The starting design was a 118-residue nanobody set against a pentapeptide repeat-containing protein from Burkholderia pseudomallei, where it covered a helix and the loops nearby. Nothing was measured: all structures and outcomes here are computational predictions.

Target sequence: MSDLVHTALAALADTRTLTGIDLSDADLSGRDLSGCTFERVSLRGANLSAAQLDATRWLHCDLTGARLDGATR

Starting nanobody: QVQLVESGGGLVQAGGSLRLSCAASGSVDIIVVVGWYRQAPGKERELVAAIIIATGTTYYADSVKGRFTISRDNAKNTVYLQMNSLKPEDTAVYYCAALLMFDPDDYWGQGTQVTVSS

Predicted structure:
Amino acid sequence: MSDLVHTALAALADTRTLTGIDLSDADLSGRDLSGCTFERVSLRGANLSAAQLDATRWLHCDLTGARLDGATR
Amino acid sequence: QVQLVESGGGLVQAGGSLRLSCAASGSVDIIVVVGWYRQAPGKERELVAAIIIATGTTYYADSVKGRFTISRDNAKNTVYLQMNSLKPEDTAVYYCAALLMFDPDDYWGQGTQVTVSS
């Protein structure tokens, strides 16, 4: 994951929205993403195991093959 | 399909200021984040500042906080790095890079040299 992708993810605490980012195969395990909106985000093969996803919105996202073991909803 | 052209580099005395510009062309609507990196001789390239284009949210490396300011002009598709209180250790090639929608690879400009003399 590039530094710019990390910057976008770290900024979610303020922006609450992520748009147009390719997070395919990204390791997001255990991350707190609660209350965030994801628009046009690719998460193909991404690891969302144990992530906190409460109150998230997912608009036109691709979750094909993503791992969600133990993620909250 | 995005080109980035940096400008504004040069030679400056310690304590001086420079403003770098990163002009984007092509498919500019799909730019999500723009960052300024620098690479000094014999060192790894490091991210010094970044801006989320849609929101204006910024990031700064600790080494430049309070001295550098990243900003955007969306009408000109240009991102700026205002560098104040320059030190000899800021000497590097500065690169503009962009994260695009739906592309896992960052896009890079050619770089601009900044040299800070004592």

Residues are numbered sequentially along each chain, not by an antibody scheme. The binder's V33, Y37, L99 and D106 gathered around target L4, with D106 also hydrogen-bonding to target S2. In CDR2, I52 lay on target A8 and A11, and T55 on target T15. Binder V32 and L99 met target I21, while F102 in CDR3 made a main-chain hydrogen bond with target G20 and leaned on target R40. Each round mutated the best design so far, the incumbent.

In round 1 the binder acquired D103I, and the complex was predicted to be more stable. This CDR3 aspartate had grazed target D22, whereas the isoleucine found no lasting partner, and binder I52 lost its contact with target A8. Removing a negative charge near an acidic residue may have helped, since no new contact explained the gain. The mutation was kept.

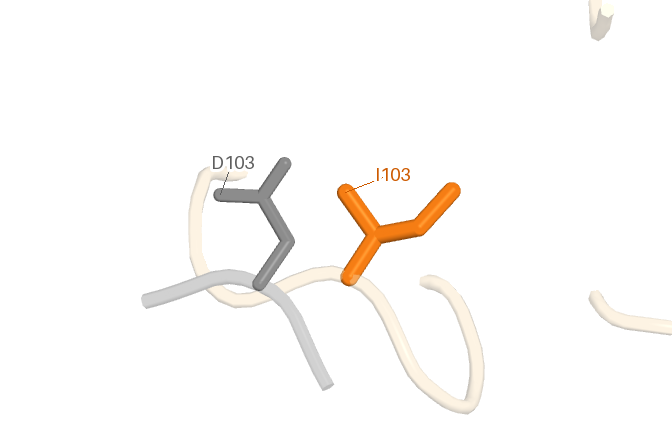
D103I, with the old side chain gray and the new one orange; target residues, blue in close-ups, are too distant to appear here. Throughout, dashed lines are the polar contacts of just the one model drawn; the text follows the consensus of the predictions, so the two can differ.

Round 2 combined I52V, T57I and P104K, and the predicted change in binding was an increase. In CDR2, the shorter V52 drew back from target T7 and A11, while I57 settled against target A11 and D14, where threonine had only brushed D14. In CDR3, K104 preserved the proline's contact with target D22 and added a hydrogen bond to the backbone of target S24. More nonpolar surface on the helix and a positive charge by an acidic loop were both plausible contributors. All three mutations were carried forward.

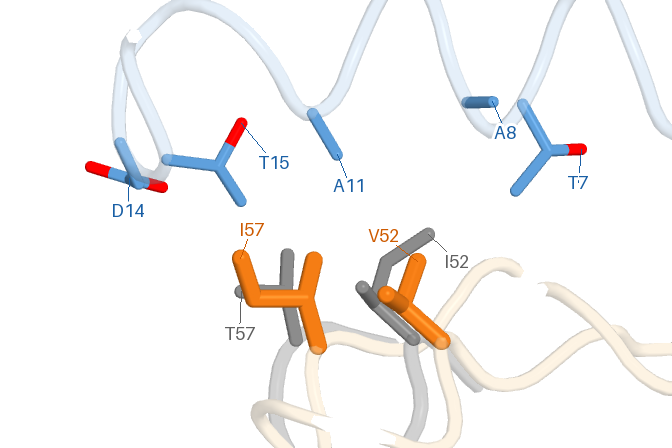
I52V and T57I beside target T7, A8, A11, D14 and T15.

Round 3 tested L100P with D106R, and the computed verdict was a large loss. In the incumbent's CDR3, L100 had skimmed target G20 and I21, and D106 had engaged target S2 and L4. The variant could not be placed reliably, so its contacts were unknown. Proline may have distorted the loop, or the charge reversal may have disrupted the bond to S2. Neither was kept.

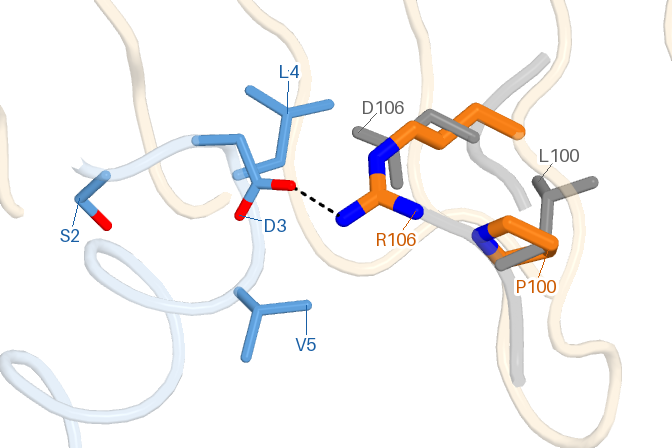
D106R and L100P, with target S2, D3, L4 and V5.

For A98K, L100F and D106E in round 4, predicted binding was far lower. No dependable binding mode emerged, and the incumbent stood. All three enlarged CDR3 side chains: lysine brought length and charge where alanine had just reached the nonpolar target L4, phenylalanine added a ring, and glutamate lengthened the acid that had bonded to target S2. Any could have been responsible.

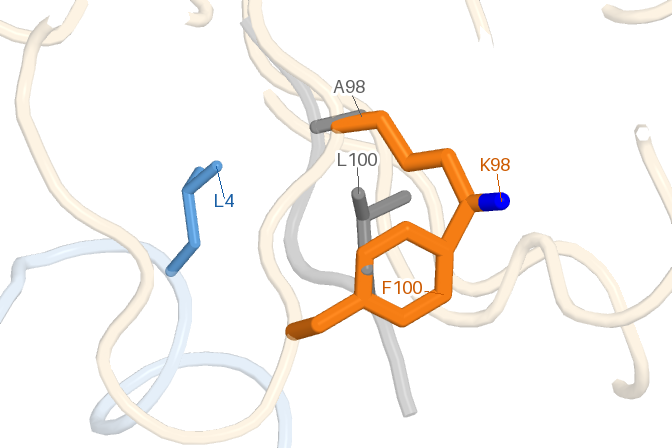
L100F and A98K near target L4, overlaid on the earlier design's pose.

In round 5, F102Y appeared inconsequential for predicted binding. Like phenylalanine, the tyrosine rested on target G20 and R40 and held the main-chain hydrogen bond to G20. The shared aromatic ring seemed to do the same work, with no target partner for the added hydroxyl. The incumbent retained F102.

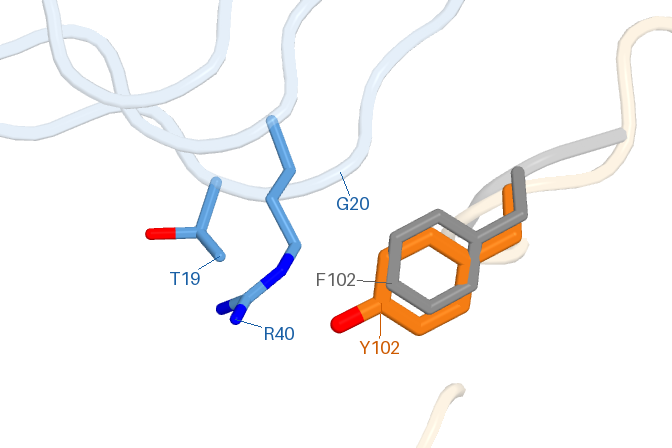
F102Y with target T19, G20 and R40.

Grafting I57D onto the incumbent in round 6 left its modelled grip about the same. The aspartate still lay against target A11 and D14, now bringing like charges together. Binder T55 gained contact with target T15, and binder K104 lost its bond to target S24. These shifts did not clearly explain the tolerance, but position 57 apparently had no strict need for a hydrophobic residue. I57 stayed.

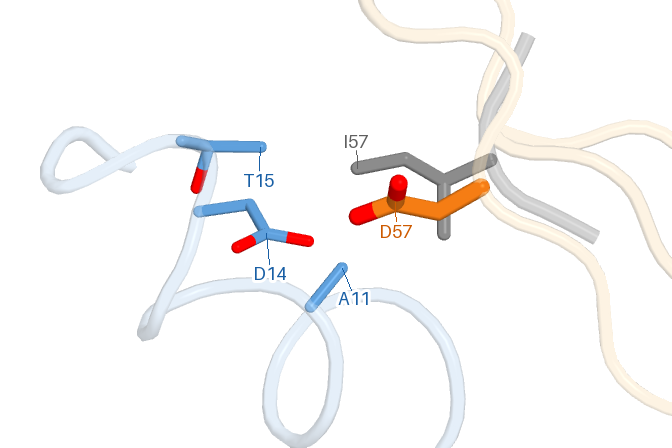
I57D next to target A11, D14 and T15.

With G35N and K104R in round 7, the complex was expected to be much less stable. Its geometry became uncertain, and both were dropped. G35 in CDR1 had sat at the fringe of target L4, possibly with no room for a side chain. Arginine preserved the charge of K104, but its broader tip may have fitted poorly by target D22 and S24.

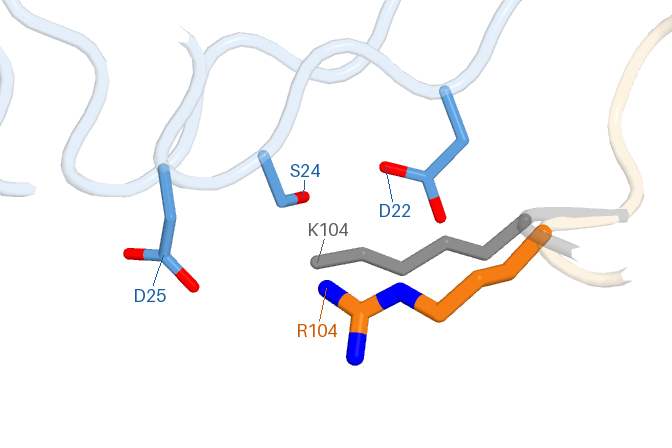
K104R superimposed on the earlier design's pose, with target D22, S24 and D25.

Round 8 paired M101D with K104H, and computed binding showed a steep decrease. The binder found no convincing position, and the pair was discarded. Aspartate put a charge where the CDR3 methionine had covered target G20, which could be costly if shielded from water. Histidine, shorter than lysine and mostly neutral, may have been a poor substitute beside target D22 and S24.

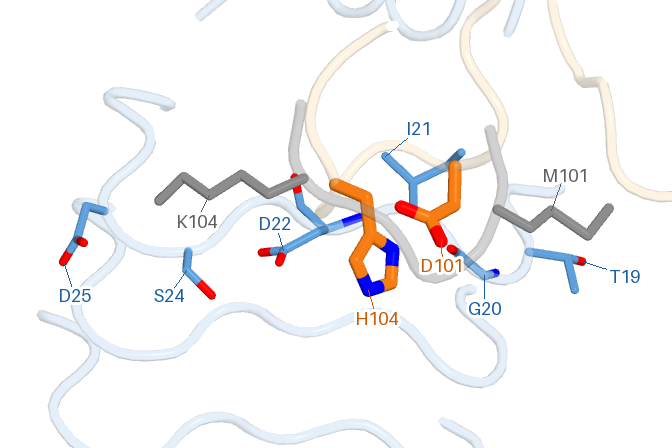
K104H and M101D on the earlier design's pose, near target G20, I21, D22 and S24.

Round 9 assessed I57L and D106S, for a heavy predicted loss. There was no trustworthy structure to compare, and the incumbent remained. Position 57, over target A11 and D14, had already tolerated aspartate, so suspicion fell more on removing the carboxylate that bonded to target S2. Leucine's different branching could not be excluded, however.

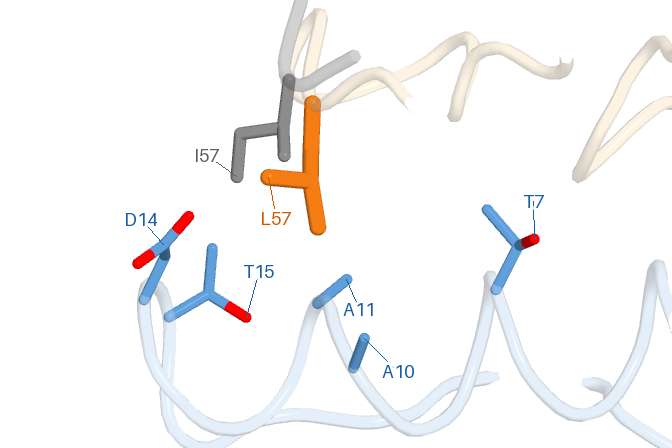
I57L among target T7, A10, A11, D14 and T15.

For V32Y and Y59F in round 10, predicted binding was higher. In CDR1, valine had reached only target I21. Tyrosine extended to target A8 and L18 as well and hydrogen-bonded to the backbone of target T17, bridging helix and strand. In CDR2, Y59 had made no persistent contact, but F59 lay across target T7, A10 and A11, whose methyl groups suit a nonpolar ring. Binder M101 also picked up target T19. Both mutations entered the incumbent, their separate shares unknown.

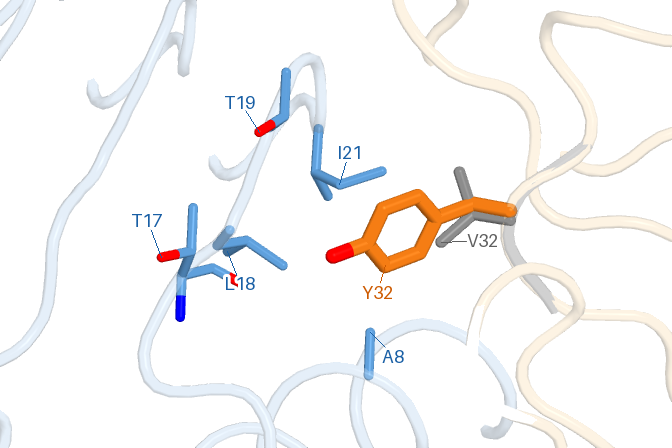
V32Y with target A8, T17, L18, T19 and I21.

In round 11, L99F with F102W appeared severely detrimental to modelled binding. L99 had nestled among target L4, V5 and I21, and F102 against target G20 and R40. Larger rings at either CDR3 site might have crowded the interface, though the variant's placement was too uncertain to show this. Both were set aside.

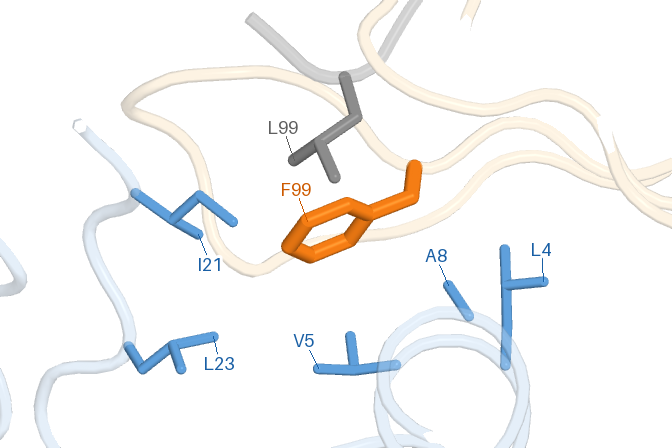
L99F amid target L4, V5, A8, I21 and L23.

Round 12 grafted F102Y onto the incumbent that now carried Y32 and F59, leaving its predicted hold essentially unchanged. The ring again met target G20 and R40, the main-chain bond persisted, and the hydroxyl added no bond to the target. The mutation was not adopted in this round.

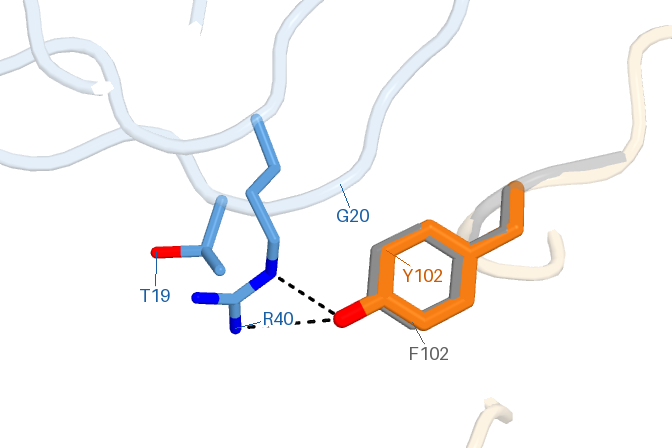
F102Y alongside target T19, G20 and R40.

Given Y32W, A98R and L99M in round 13, the complex was predicted to be far less stable. No clear arrangement was obtained, and none of the mutations was retained. Tryptophan replaced the tyrosine bonded to target T17, arginine introduced bulk and charge near target L4, and flexible methionine replaced the leucine against target L4, V5 and I21. This round could not separate their effects.

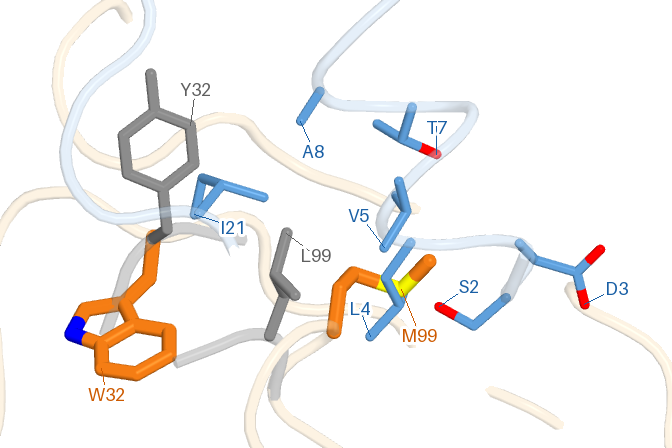
Y32W and L99M mapped onto the earlier design's pose, with target L4, V5, A8 and I21.

Round 14 joined T55S to F102Y, and predicted binding increased. Y102 kept the phenylalanine's contacts and this time also hydrogen-bonded to target R40. In CDR2, serine merely brushed target T15, as threonine had. Since F102Y alone had been neutral on the same incumbent, the gain seemed to need T55S, by itself or together with the tyrosine, although the contacts at position 55 did not show why. Both were carried forward.

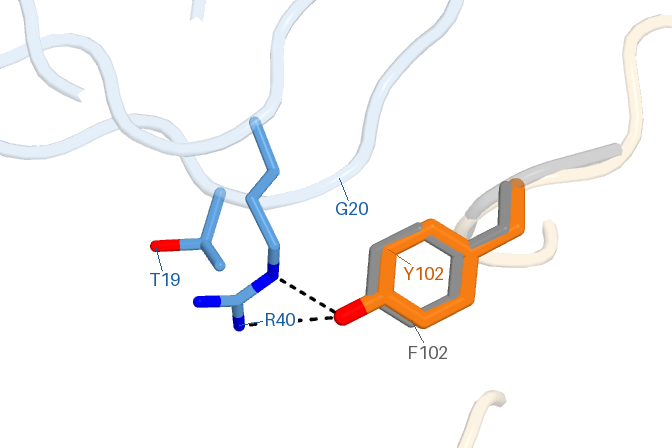
F102Y shown against target T19, G20 and R40.

Round 15 tried A50I alone, and the prediction was a large loss. This CDR2 alanine had sat directly against target T7, and with isoleucine the binder had no well-defined position. The likeliest reading was that a methyl group fitted under the helix while a branched side chain held the surfaces apart. A50 was retained.

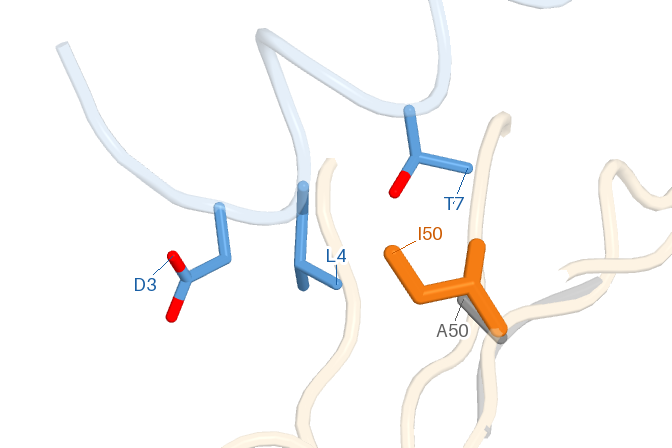
A50I laid onto the earlier design's pose, beside target D3, L4 and T7.

For Y32W alone in round 16, expected binding was much lower. Tyrosine had fitted among target A8, L18, T19 and I21 while bonding to the backbone of target T17, and the variant gave no credible complex. Tryptophan is wider and lacks the terminal hydroxyl, suggesting that this site needed tyrosine's shape or bonding geometry as well as a ring. Y32W could by itself have accounted for round 13, and Y32 stayed.

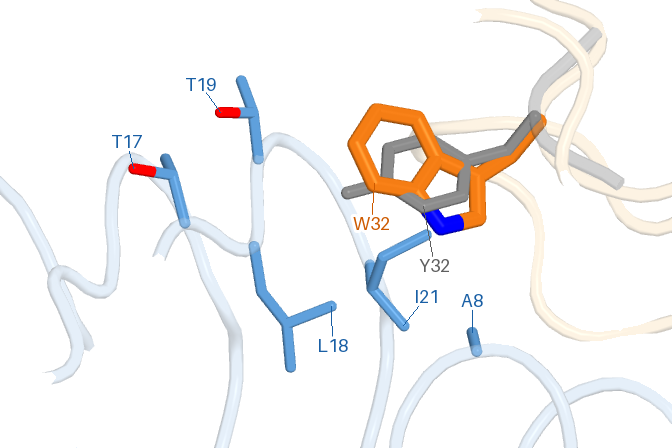
Y32W with target A8, T17, L18, T19 and I21.

In round 17, V52I, L100Y and Y102L appeared strongly detrimental to predicted binding. The variant's orientation was unresolved, and it was dropped. V52I restored the starting residue near target T7 and A11, and L100Y enlarged a side chain at the edge of target I21. Y102L removed the ring and hydroxyl facing target R40, a plausible but unisolated cause.

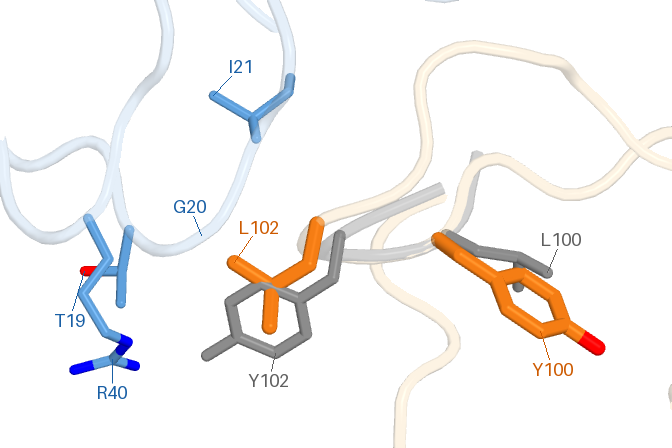
Y102L and L100Y near target T19, G20, I21 and R40.

Adding V33F and S55N in round 18 greatly loosened the modelled grip. F33 in CDR1 met target L4, T7 and A8 just as valine had, while N55 lost the faint contact with target T15. Framework Y37 switched its hydrogen bond from target D3 to T7, and framework L47 shifted its contact the same way. Binder Y32 left target A8, and binder I57 reached target T15. The pattern suggested that the larger ring displaced the helix, though S55N may have contributed. The incumbent stood.

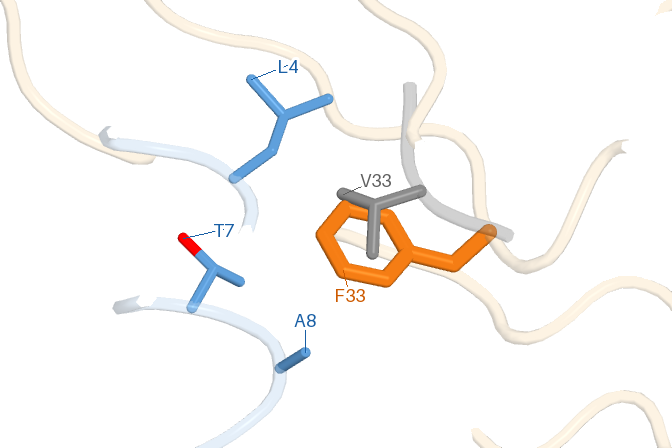
V33F against target L4, T7 and A8.

With L100W, M101I and K104N in round 19, the complex was computed to be much less stable. The binder could not be located with confidence, and the mutations were rejected. Tryptophan added bulk near target I21, isoleucine put a branched residue where methionine had stretched over target T19 and G20, and asparagine lacked lysine's charge and reach toward target D22 and S24. Which mattered most remained open.

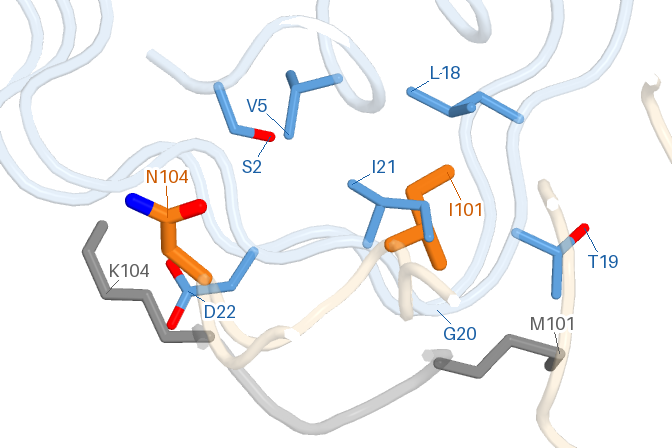
M101I and K104N placed on the earlier design's pose, with target T19, G20, I21 and D22.

The best design overall was the incumbent from round 14, carrying V32Y, I52V, T55S, T57I, Y59F, F102Y, D103I and P104K. It was predicted to bind far better than the starting nanobody, with a confidently modelled interface.

Final nanobody: QVQLVESGGGLVQAGGSLRLSCAASGSVDIIYVVGWYRQAPGKERELVAAIVIASGITFYADSVKGRFTISRDNAKNTVYLQMNSLKPEDTAVYYCAALLMYIKDDYWGQGTQVTVSS

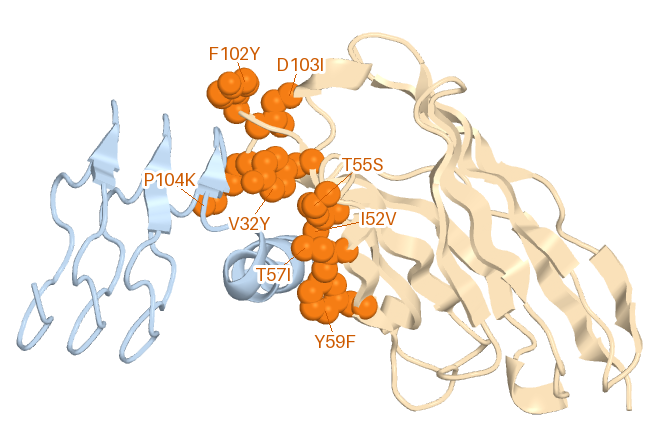
The whole final complex, with the target pale blue, the binder pale orange and side chains that differ from the start as orange spheres.

Along the target helix, the predictions favored a close-fitting, mostly nonpolar binder surface: small side chains at V33 and A50, phenylalanine at 59 over target T7, A10 and A11, and leucine at 99 among target L4, V5 and I21. Framework Y37 and L47 held target D3, and tyrosine at binder position 32 linked the helix to the backbone of target T17. On the target loops, they favored binder M101 over target T19 and G20, an aromatic ring at 102 against target G20 and R40, lysine at 104 by target D22 and S24, and aspartate at 106 bonded to target S2. Isoleucine was preferred to aspartate at binder position 103, while 57 accepted either.

The predictions argued most directly against extra bulk at binder positions 32 and 50, where Y32W and A50I were each very costly alone. Enlarging binder V33, G35 or A98, or replacing L99, L100, M101, K104 or D106, also accompanied large predicted losses, but only in combinations, so those warnings were less certain. On balance, the models favored leaving the snug center as it was and adding contacts where the binder had not yet fully met the target.